# Fitting a nanobody to the surface of SepF

The surface covered by this nanobody lay on SepF, a cell division protein of Corynebacterium glutamicum. It ran from the N-terminal loop along a largely nonpolar strand to a helix bearing both small hydrophobic and acidic side chains.

Target sequence: MSYQSTIVPVELHSFEDAQVIGGAFRDGDAVVFDMSLLSREEARRIVDFAAGLCFALRGKMQKIDSVTFAVVPELSNISTSELERAARIR

Starting nanobody: QVQLVESGGGLVQAEGSLRLSCLVSGDTFSRALLGWYRQAPGKQREFVARIFRGGSTFYADSVRGRFTISKDNSKKTLYLQMGSLQPEDTAVYYCRLISWGSYWGQGTQVTVSS

The two are predicted to dock like this:
Amino acid sequence: MSYQSTIVPVELHSFEDAQVIGGAFRDGDAVVFDMSLLSREEARRIVDFAAGLCFALRGKMQKIDSVTFAVVPELSNISTSELERAARIR
Amino acid sequence: QVQLVESGGGLVQAEGSLRLSCLVSGDTFSRALLGWYRQAPGKQREFVARIFRGGSTFYADSVRGRFTISKDNSKKTLYLQMGSLQPEDTAVYYCRLISWGSYWGQGTQVTVSS
């Protein structure tokens, strides 16, 4: 089966949803995650988790807006506009 | 150790309906992100529908209003109810489980004749 990396949009409801970021990113996908439903404390934990994930897997983290971030594989050619479009998909 | 087995595919006429099932082995079903993807011959695999642990759902624009994703935690089964099927829905349909890892089923063929 042929598979190319995708952009996985995720609306986070609790810190346990961090596993979705990890699973998709380890598989080589970019992940755009919406933290608008999280408390400030949970959002901070998610950002710290995502930063650690990027360090370990050589990814890049991008801020889309105050509640929306993305983690992107190192050598992907995914544009900021593609990430912004994916952020509008829940 | 996690295995996903799709079933329910087949041949159906346009405007018809099918229900796909995906049986998941292992302990991660209830906490995972589950979804359906599809791949037509010669095309890239595309996202169809996603259901989160809490039950919220998410659909590709091309299927919104026609397809319904659901799950049964007690049976560890993911479903895709497909209605108003069109020939462009013809594809191999794959279920996917995302947790700390990402797992794919073997696929089930759906063919929609005009």

All structures were predicted, and every outcome was computed from their interfaces rather than measured. Numbering is sequential along each chain, not by an antibody scheme. Each candidate carried nanobody replacements made on the best design so far, called the reference, and was compared with it.

## 1. F58W + I98L

The starting nanobody had no reliable placement on SepF, so F58 in CDR2 and I98 in CDR3 had no assignable partners. Enlarging the first and shifting the branch point of the second ranked worse. The placement remained uncertain, leaving no contacts to explain why.

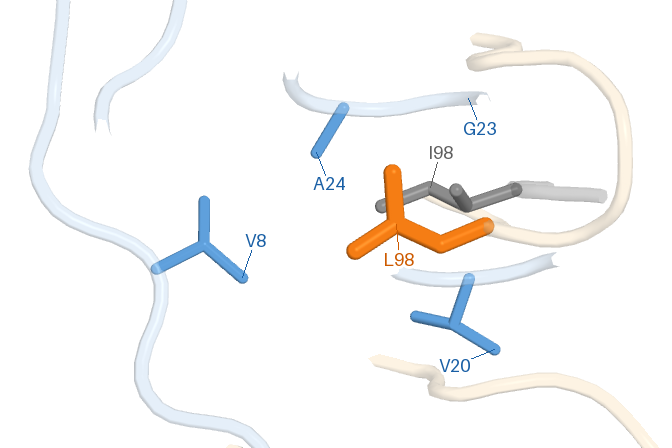
I98L is shown with target V8, V20, G23 and A24, the old side chain in gray, the new one in orange and the target in blue. These views use one predicted model apiece and draw its polar contacts as dashes; the text counts only contacts that most of the models share.

## 2. R31G

R31 in CDR1, likewise without defined partners, gave way to glycine. The candidate came out ahead in the prediction and became the reference. The nanobody now had a definite pose, with G31 grazing target V20. So light a contact suggested that the gain came from removing a long, charged side chain or freeing the backbone.

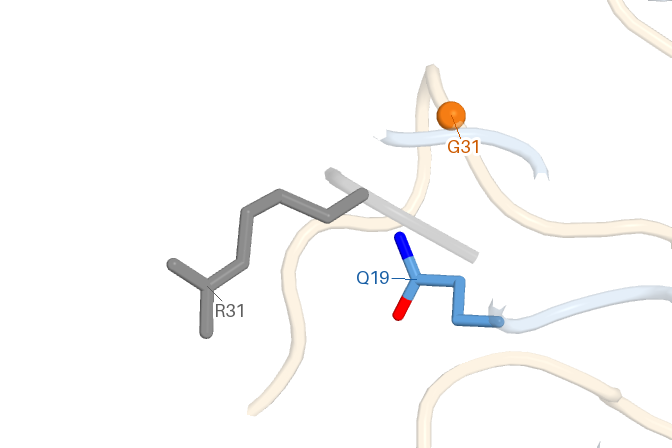
R31G is shown with target Q19.

## 3. G31F + R53Y

Aromatic residues replaced G31, beside target V20, and CDR2 residue R53, which lay against target H13, hydrogen-bonded to S14 and formed a salt bridge with D17. The predicted effect was strongly negative, and the pose became uncertain. Crowding at 31 or the lost charge at 53 could have been responsible.

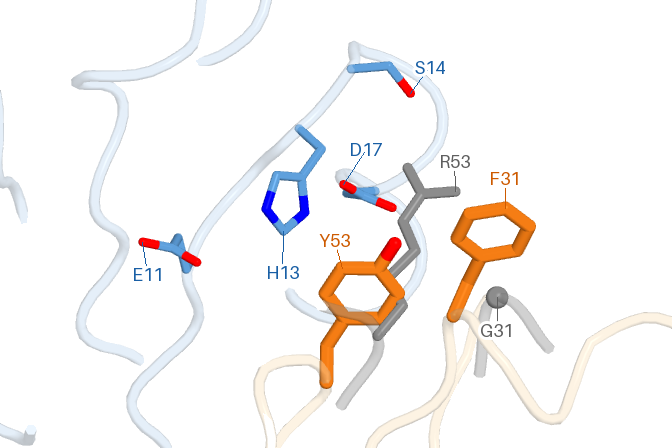
G31F + R53Y is shown with target E11, H13, S14 and D17.

## 4. G31A + F58L

G31, next to target V20, gained a methyl group, while leucine replaced the F58 ring that rested on target P9 and I89. This candidate ranked far worse and could not be placed reliably. Alanine may have restricted the loop, or leucine may have covered the proline less well.

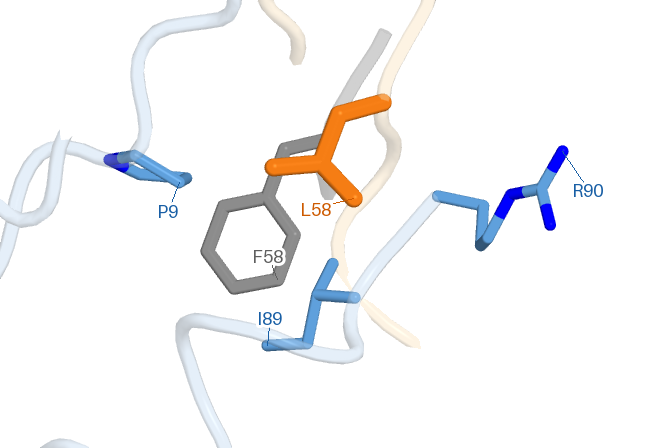
F58L appears with target P9, I89 and R90.

## 5. S56G + I98V + S99Y

S56 in CDR2 had no consistent partner. In CDR3, I98 sat against target V20, G23 and A24, and S99 brushed target Q19, V20 and G23. Together the replacements were predicted to be very harmful. No dependable pose remained, perhaps because valine underfilled the helix surface or tyrosine crowded it.

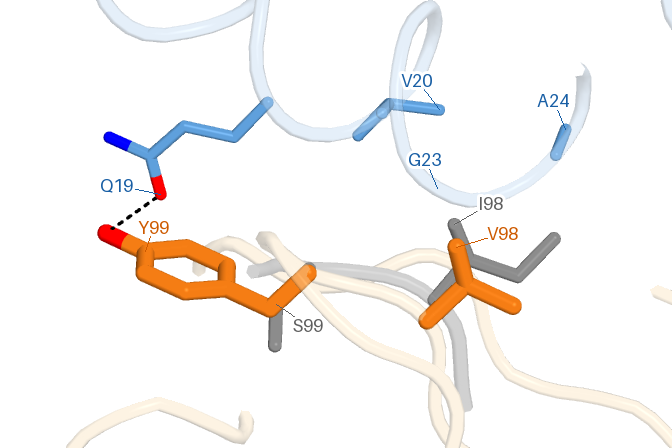
I98V + S99Y appears with target Q19, V20, G23 and A24.

## 6. L33I + F52K + S102N

One residue changed in each CDR. L33 had touched target V20, F52 had covered target D17 and V20, and S102 had hydrogen-bonded to target D27. The candidate underperformed badly in silico and lost its defined placement. Putting a charge beside the valine was a plausible cost, though it was not tested alone.

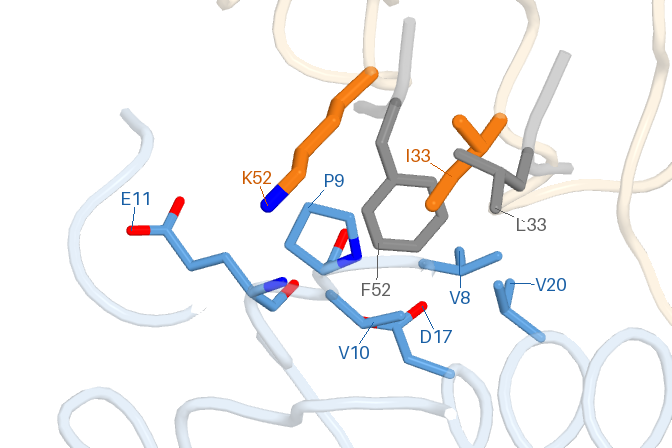
L33I + F52K is drawn with target V8, P9, V10, E11, D17 and V20.

## 7. R53D + W100F

R53, paired with target D17, had its charge reversed. Phenylalanine replaced CDR3 residue W100, which leaned on target Q19 and made backbone hydrogen bonds to Q19 and R26. The pair came out far behind in the prediction, without a settled pose. Repulsion from target D17 probably contributed, and the smaller ring may have too.

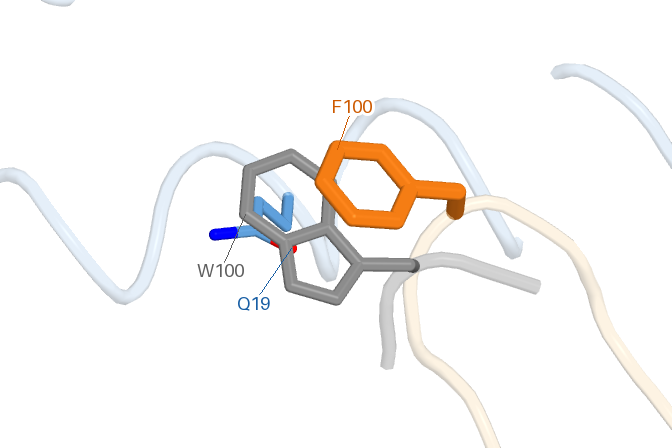
W100F is drawn with target Q19.

## 8. L33T + F52H + W100Q

More polar residues replaced L33 and F52, both against target V20, and W100, against target Q19. The result ranked far worse. No contacts could be assigned, plausibly because these side chains offered less nonpolar surface to bury against the helix.

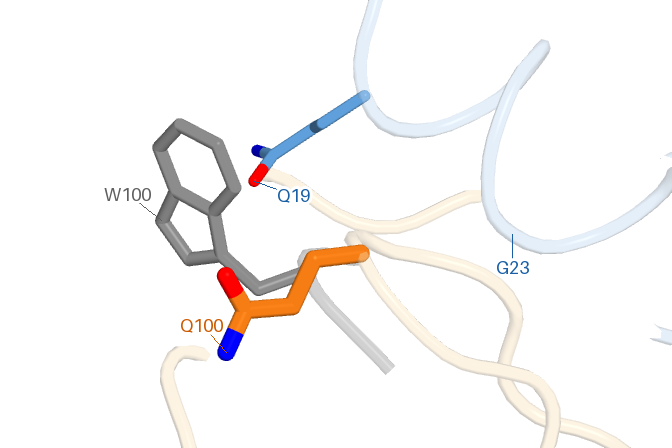
W100Q is shown with target Q19 and G23.

## 9. S56N

S56, which lacked a steady partner, became the longer asparagine. The replacement was predicted to be harmless but brought no advantage, so the reference stood. N56 only skimmed target E11 and H13, apparently too lightly to matter.

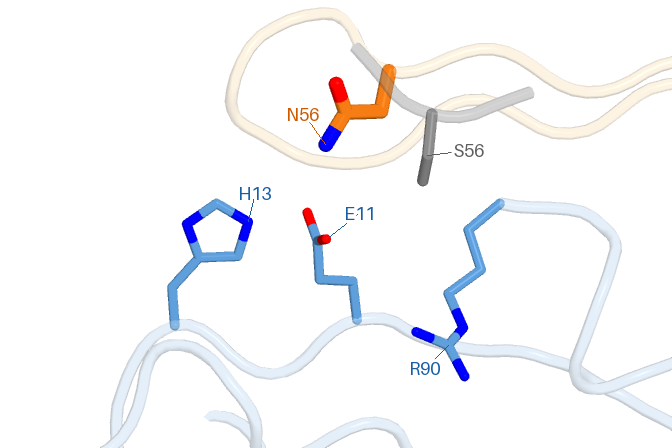
S56N appears with target E11, H13 and R90.

## 10. S99T

S99, in light contact with target Q19, V20 and G23, acquired a methyl group. The predicted effect was negative, and the pose was no longer dependable. Threonine branches next to the backbone, so the position may have had little room for bulk or for a changed loop shape.

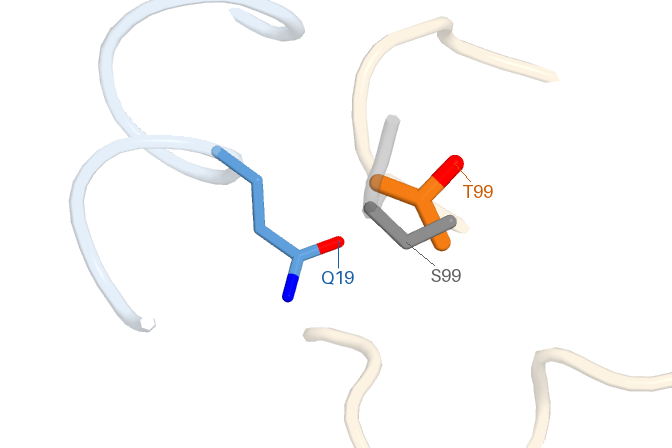
S99T is drawn with target Q19.

## 11. F52L + F58L

Leucines replaced F52, on target D17 and V20, and F58, on target P9 and I89. The candidate ranked worse and had no clear placement. Since leucine is also hydrophobic, ring size or flatness probably mattered at one or both positions.

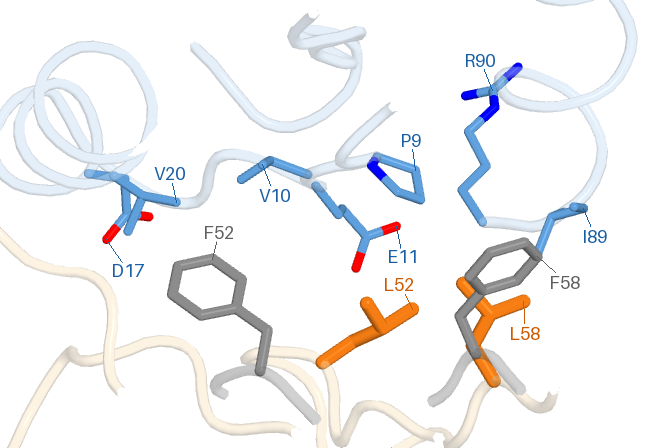
F52L + F58L is shown with target P9, V10, E11, D17, V20, I89 and R90.

## 12. G31R + S99A

G31 reverted to arginine and S99 lost its hydroxyl; both had grazed the target helix around V20. The combination underperformed in silico, with an uncertain pose. This agreed with the preference for glycine in candidate 2, but left the effect of alanine unresolved.

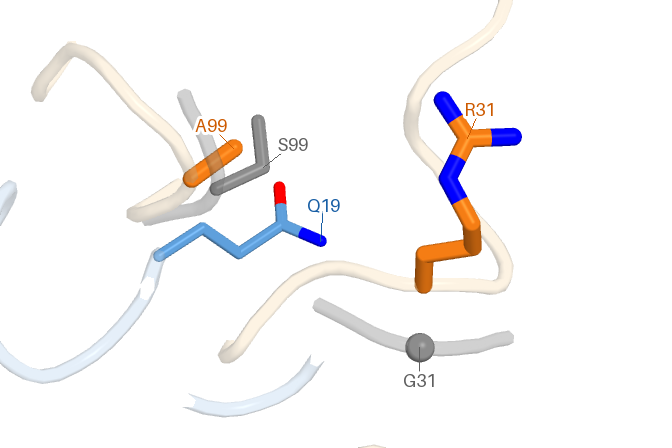
G31R + S99A appears with target Q19.

## 13. R50F + R96K

R50 in CDR2 lay against target V8, while R96 in CDR3 hydrogen-bonded to target Y3 and formed salt bridges with D27 and D29. Replacing both was predicted to be helpful, and the candidate became the reference.

F50 covered target T6 and V8, and K96 kept the links to target Y3 and D27 but not D29. Framework residue F47 gained contact with target T6, while I98 lost target V20. Broader packing near the strand or a better fit of lysine may have outweighed the losses.

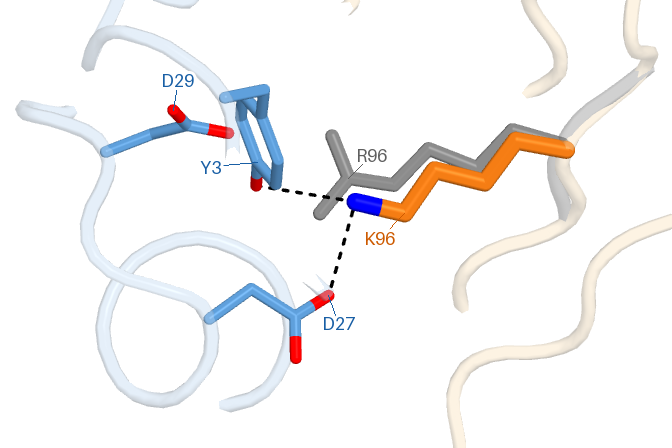
R96K is shown with target Y3, D27 and D29.

## 14. I98Y + S102K

Larger residues replaced I98, on target G23 and A24, and S102, hydrogen-bonded to target D27. The candidate fell far behind in the prediction and lacked a reliable pose. Although lysine could in principle pair with aspartate, either side chain may have been too long for so close an approach.

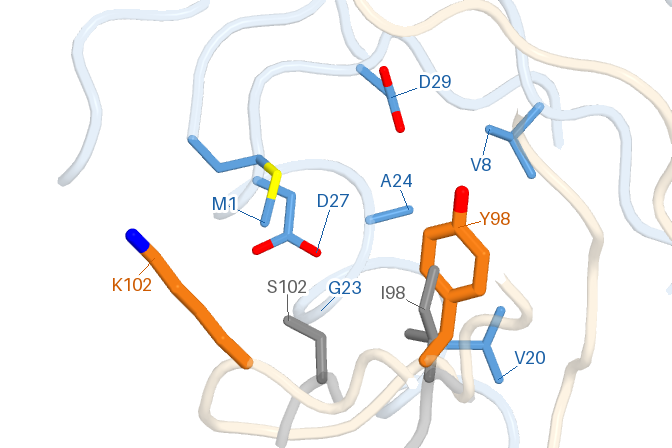
I98Y + S102K is laid onto the reference pose, with target M1, V8, V20, G23, A24, D27 and D29.

## 15. F50R + S56N

F50, on target T6 and V8, returned to arginine, and the unengaged S56 again became asparagine. This candidate outperformed the reference in silico and took its place.

R50 hydrogen-bonded to target T6 while retaining V8, and N56 brushed target E11 and R90. The new bond may have helped. The design also differed from candidate 9 only by R96K, which pointed to a benefit from lysine in this background.

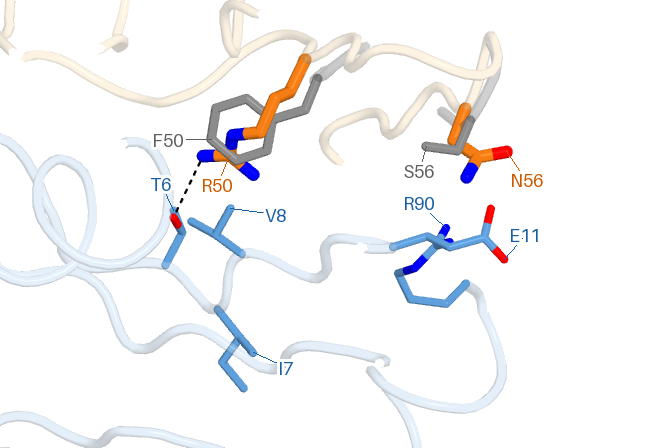
F50R + S56N is drawn with target T6, I7, V8, E11 and R90.

## 16. R50A + R53K + F58W

Three CDR2 residues changed: R50, on target T6 and V8; R53, on target H13 and D17; and F58, on target P9 and I89. The candidate ranked better, and all three replacements were carried forward.

A50 made no consistent contact, K53 preserved the packing and the salt bridge to target D17, and W58 lay across target V8 and P9. N56 now hydrogen-bonded to the target backbone at P9 and E11. Shrinking residue 50 may have made room for tryptophan and let the loop settle against the strand. F58W had also been part of the losing first candidate, so its value may have depended on context.

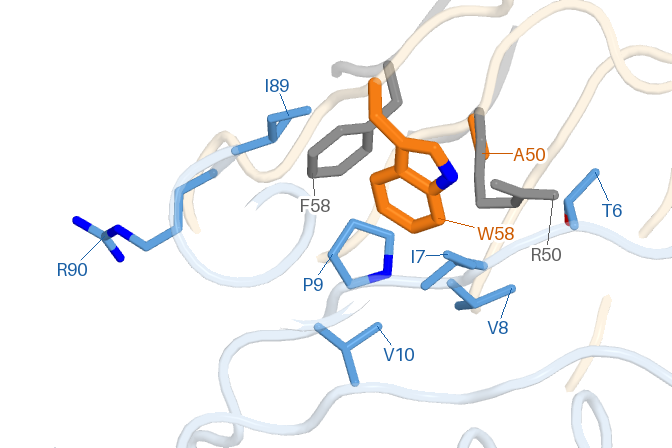
R50A + F58W appears with target T6, I7, V8, P9, V10, I89 and R90.

## 17. K96Y + W100Y

Tyrosines replaced K96, linked to target Y3 and D27, and W100, which engaged target Q19 and R26. The predicted effect was strongly negative, and no clear pose emerged. Losing the charge that paired with target D27 was a likely cost, possibly compounded by the smaller ring at 100.

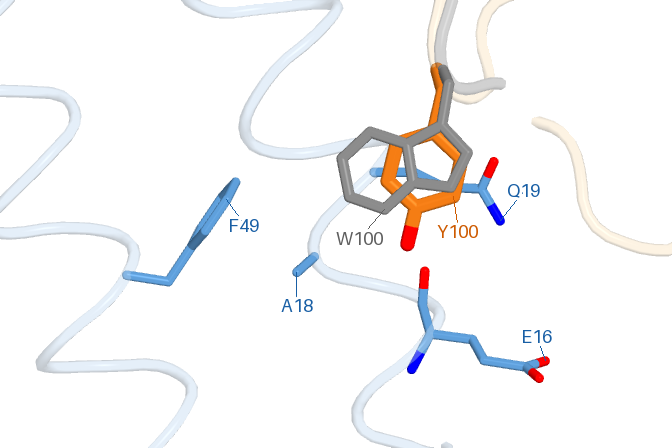
W100Y is overlaid on the reference pose, with target E16, A18, Q19 and F49.

## 18. W58V

W58, spanning target V8 and P9, was cut down to valine. This single replacement ranked far worse and left the placement uncertain. A short, branched side chain presumably could not cover the strand as a ring did, consistent with both candidates containing F58L.

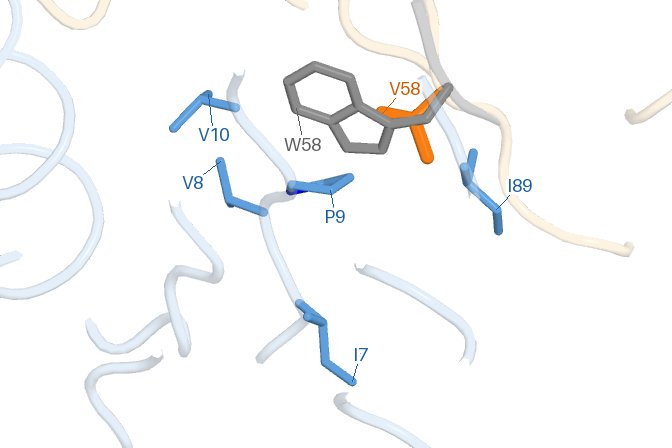
W58V is laid onto the reference pose, with target I7, V8, P9, V10 and I89.

## 19. I98L + S99N

In this reference, I98 again contacted target V20 as well as G23 and A24, and S99 skimmed target Q19 and V20. Their replacement was predicted to be very harmful. The pose became unreliable, suggesting that the helix accommodated altered branching at 98, a larger residue at 99, or both, poorly.

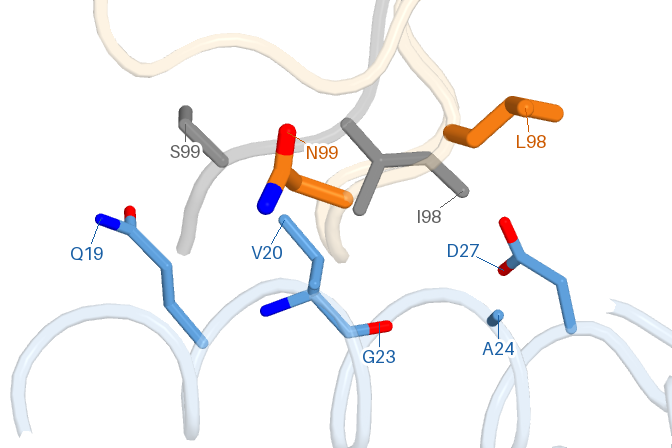
I98L + S99N is overlaid on the reference pose, with target Q19, V20, G23, A24 and D27.

## What the predictions favored

Candidate 16 was the best design overall. It carried R31G + R50A + R53K + S56N + F58W + R96K, ranked far better than the start and had a confidently predicted interface.

Final nanobody: QVQLVESGGGLVQAEGSLRLSCLVSGDTFSGALLGWYRQAPGKQREFVAAIFKGGNTWYADSVRGRFTISKDNSKKTLYLQMGSLQPEDTAVYYCKLISWGSYWGQGTQVTVSS

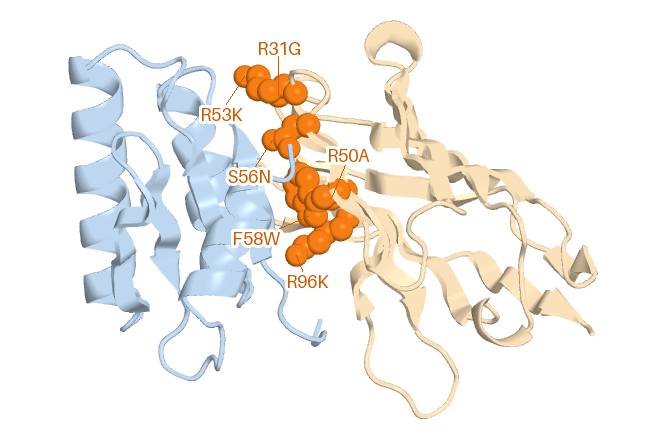
The final complex has SepF in pale blue and the nanobody in pale orange, with side chains that differ from the start as orange spheres.

Along the target strand, the predictions favored an aromatic ring at nanobody position 58, best as tryptophan in the company of A50 and an N56 that hydrogen-bonded to the target backbone. Hydrophobic L33, F52 and I98 gathered around target V20 on the helix, with W100 against target Q19. Positive side chains at 53 and 96 met target D17 and D27 respectively, and S102 also bonded to target D27. The unchanged framework residues Y37, Q44, R45 and W104 surrounded target Y3.

The predictions also favored keeping glycine at 31 and serine at 99, although both made little contact. Single replacements argued against arginine at 31, threonine at 99 and valine at 58. Combined replacements argued, less directly, against making the hydrophobic cluster polar, reshaping I98, shrinking W100 or removing the positive charges facing the two target aspartates.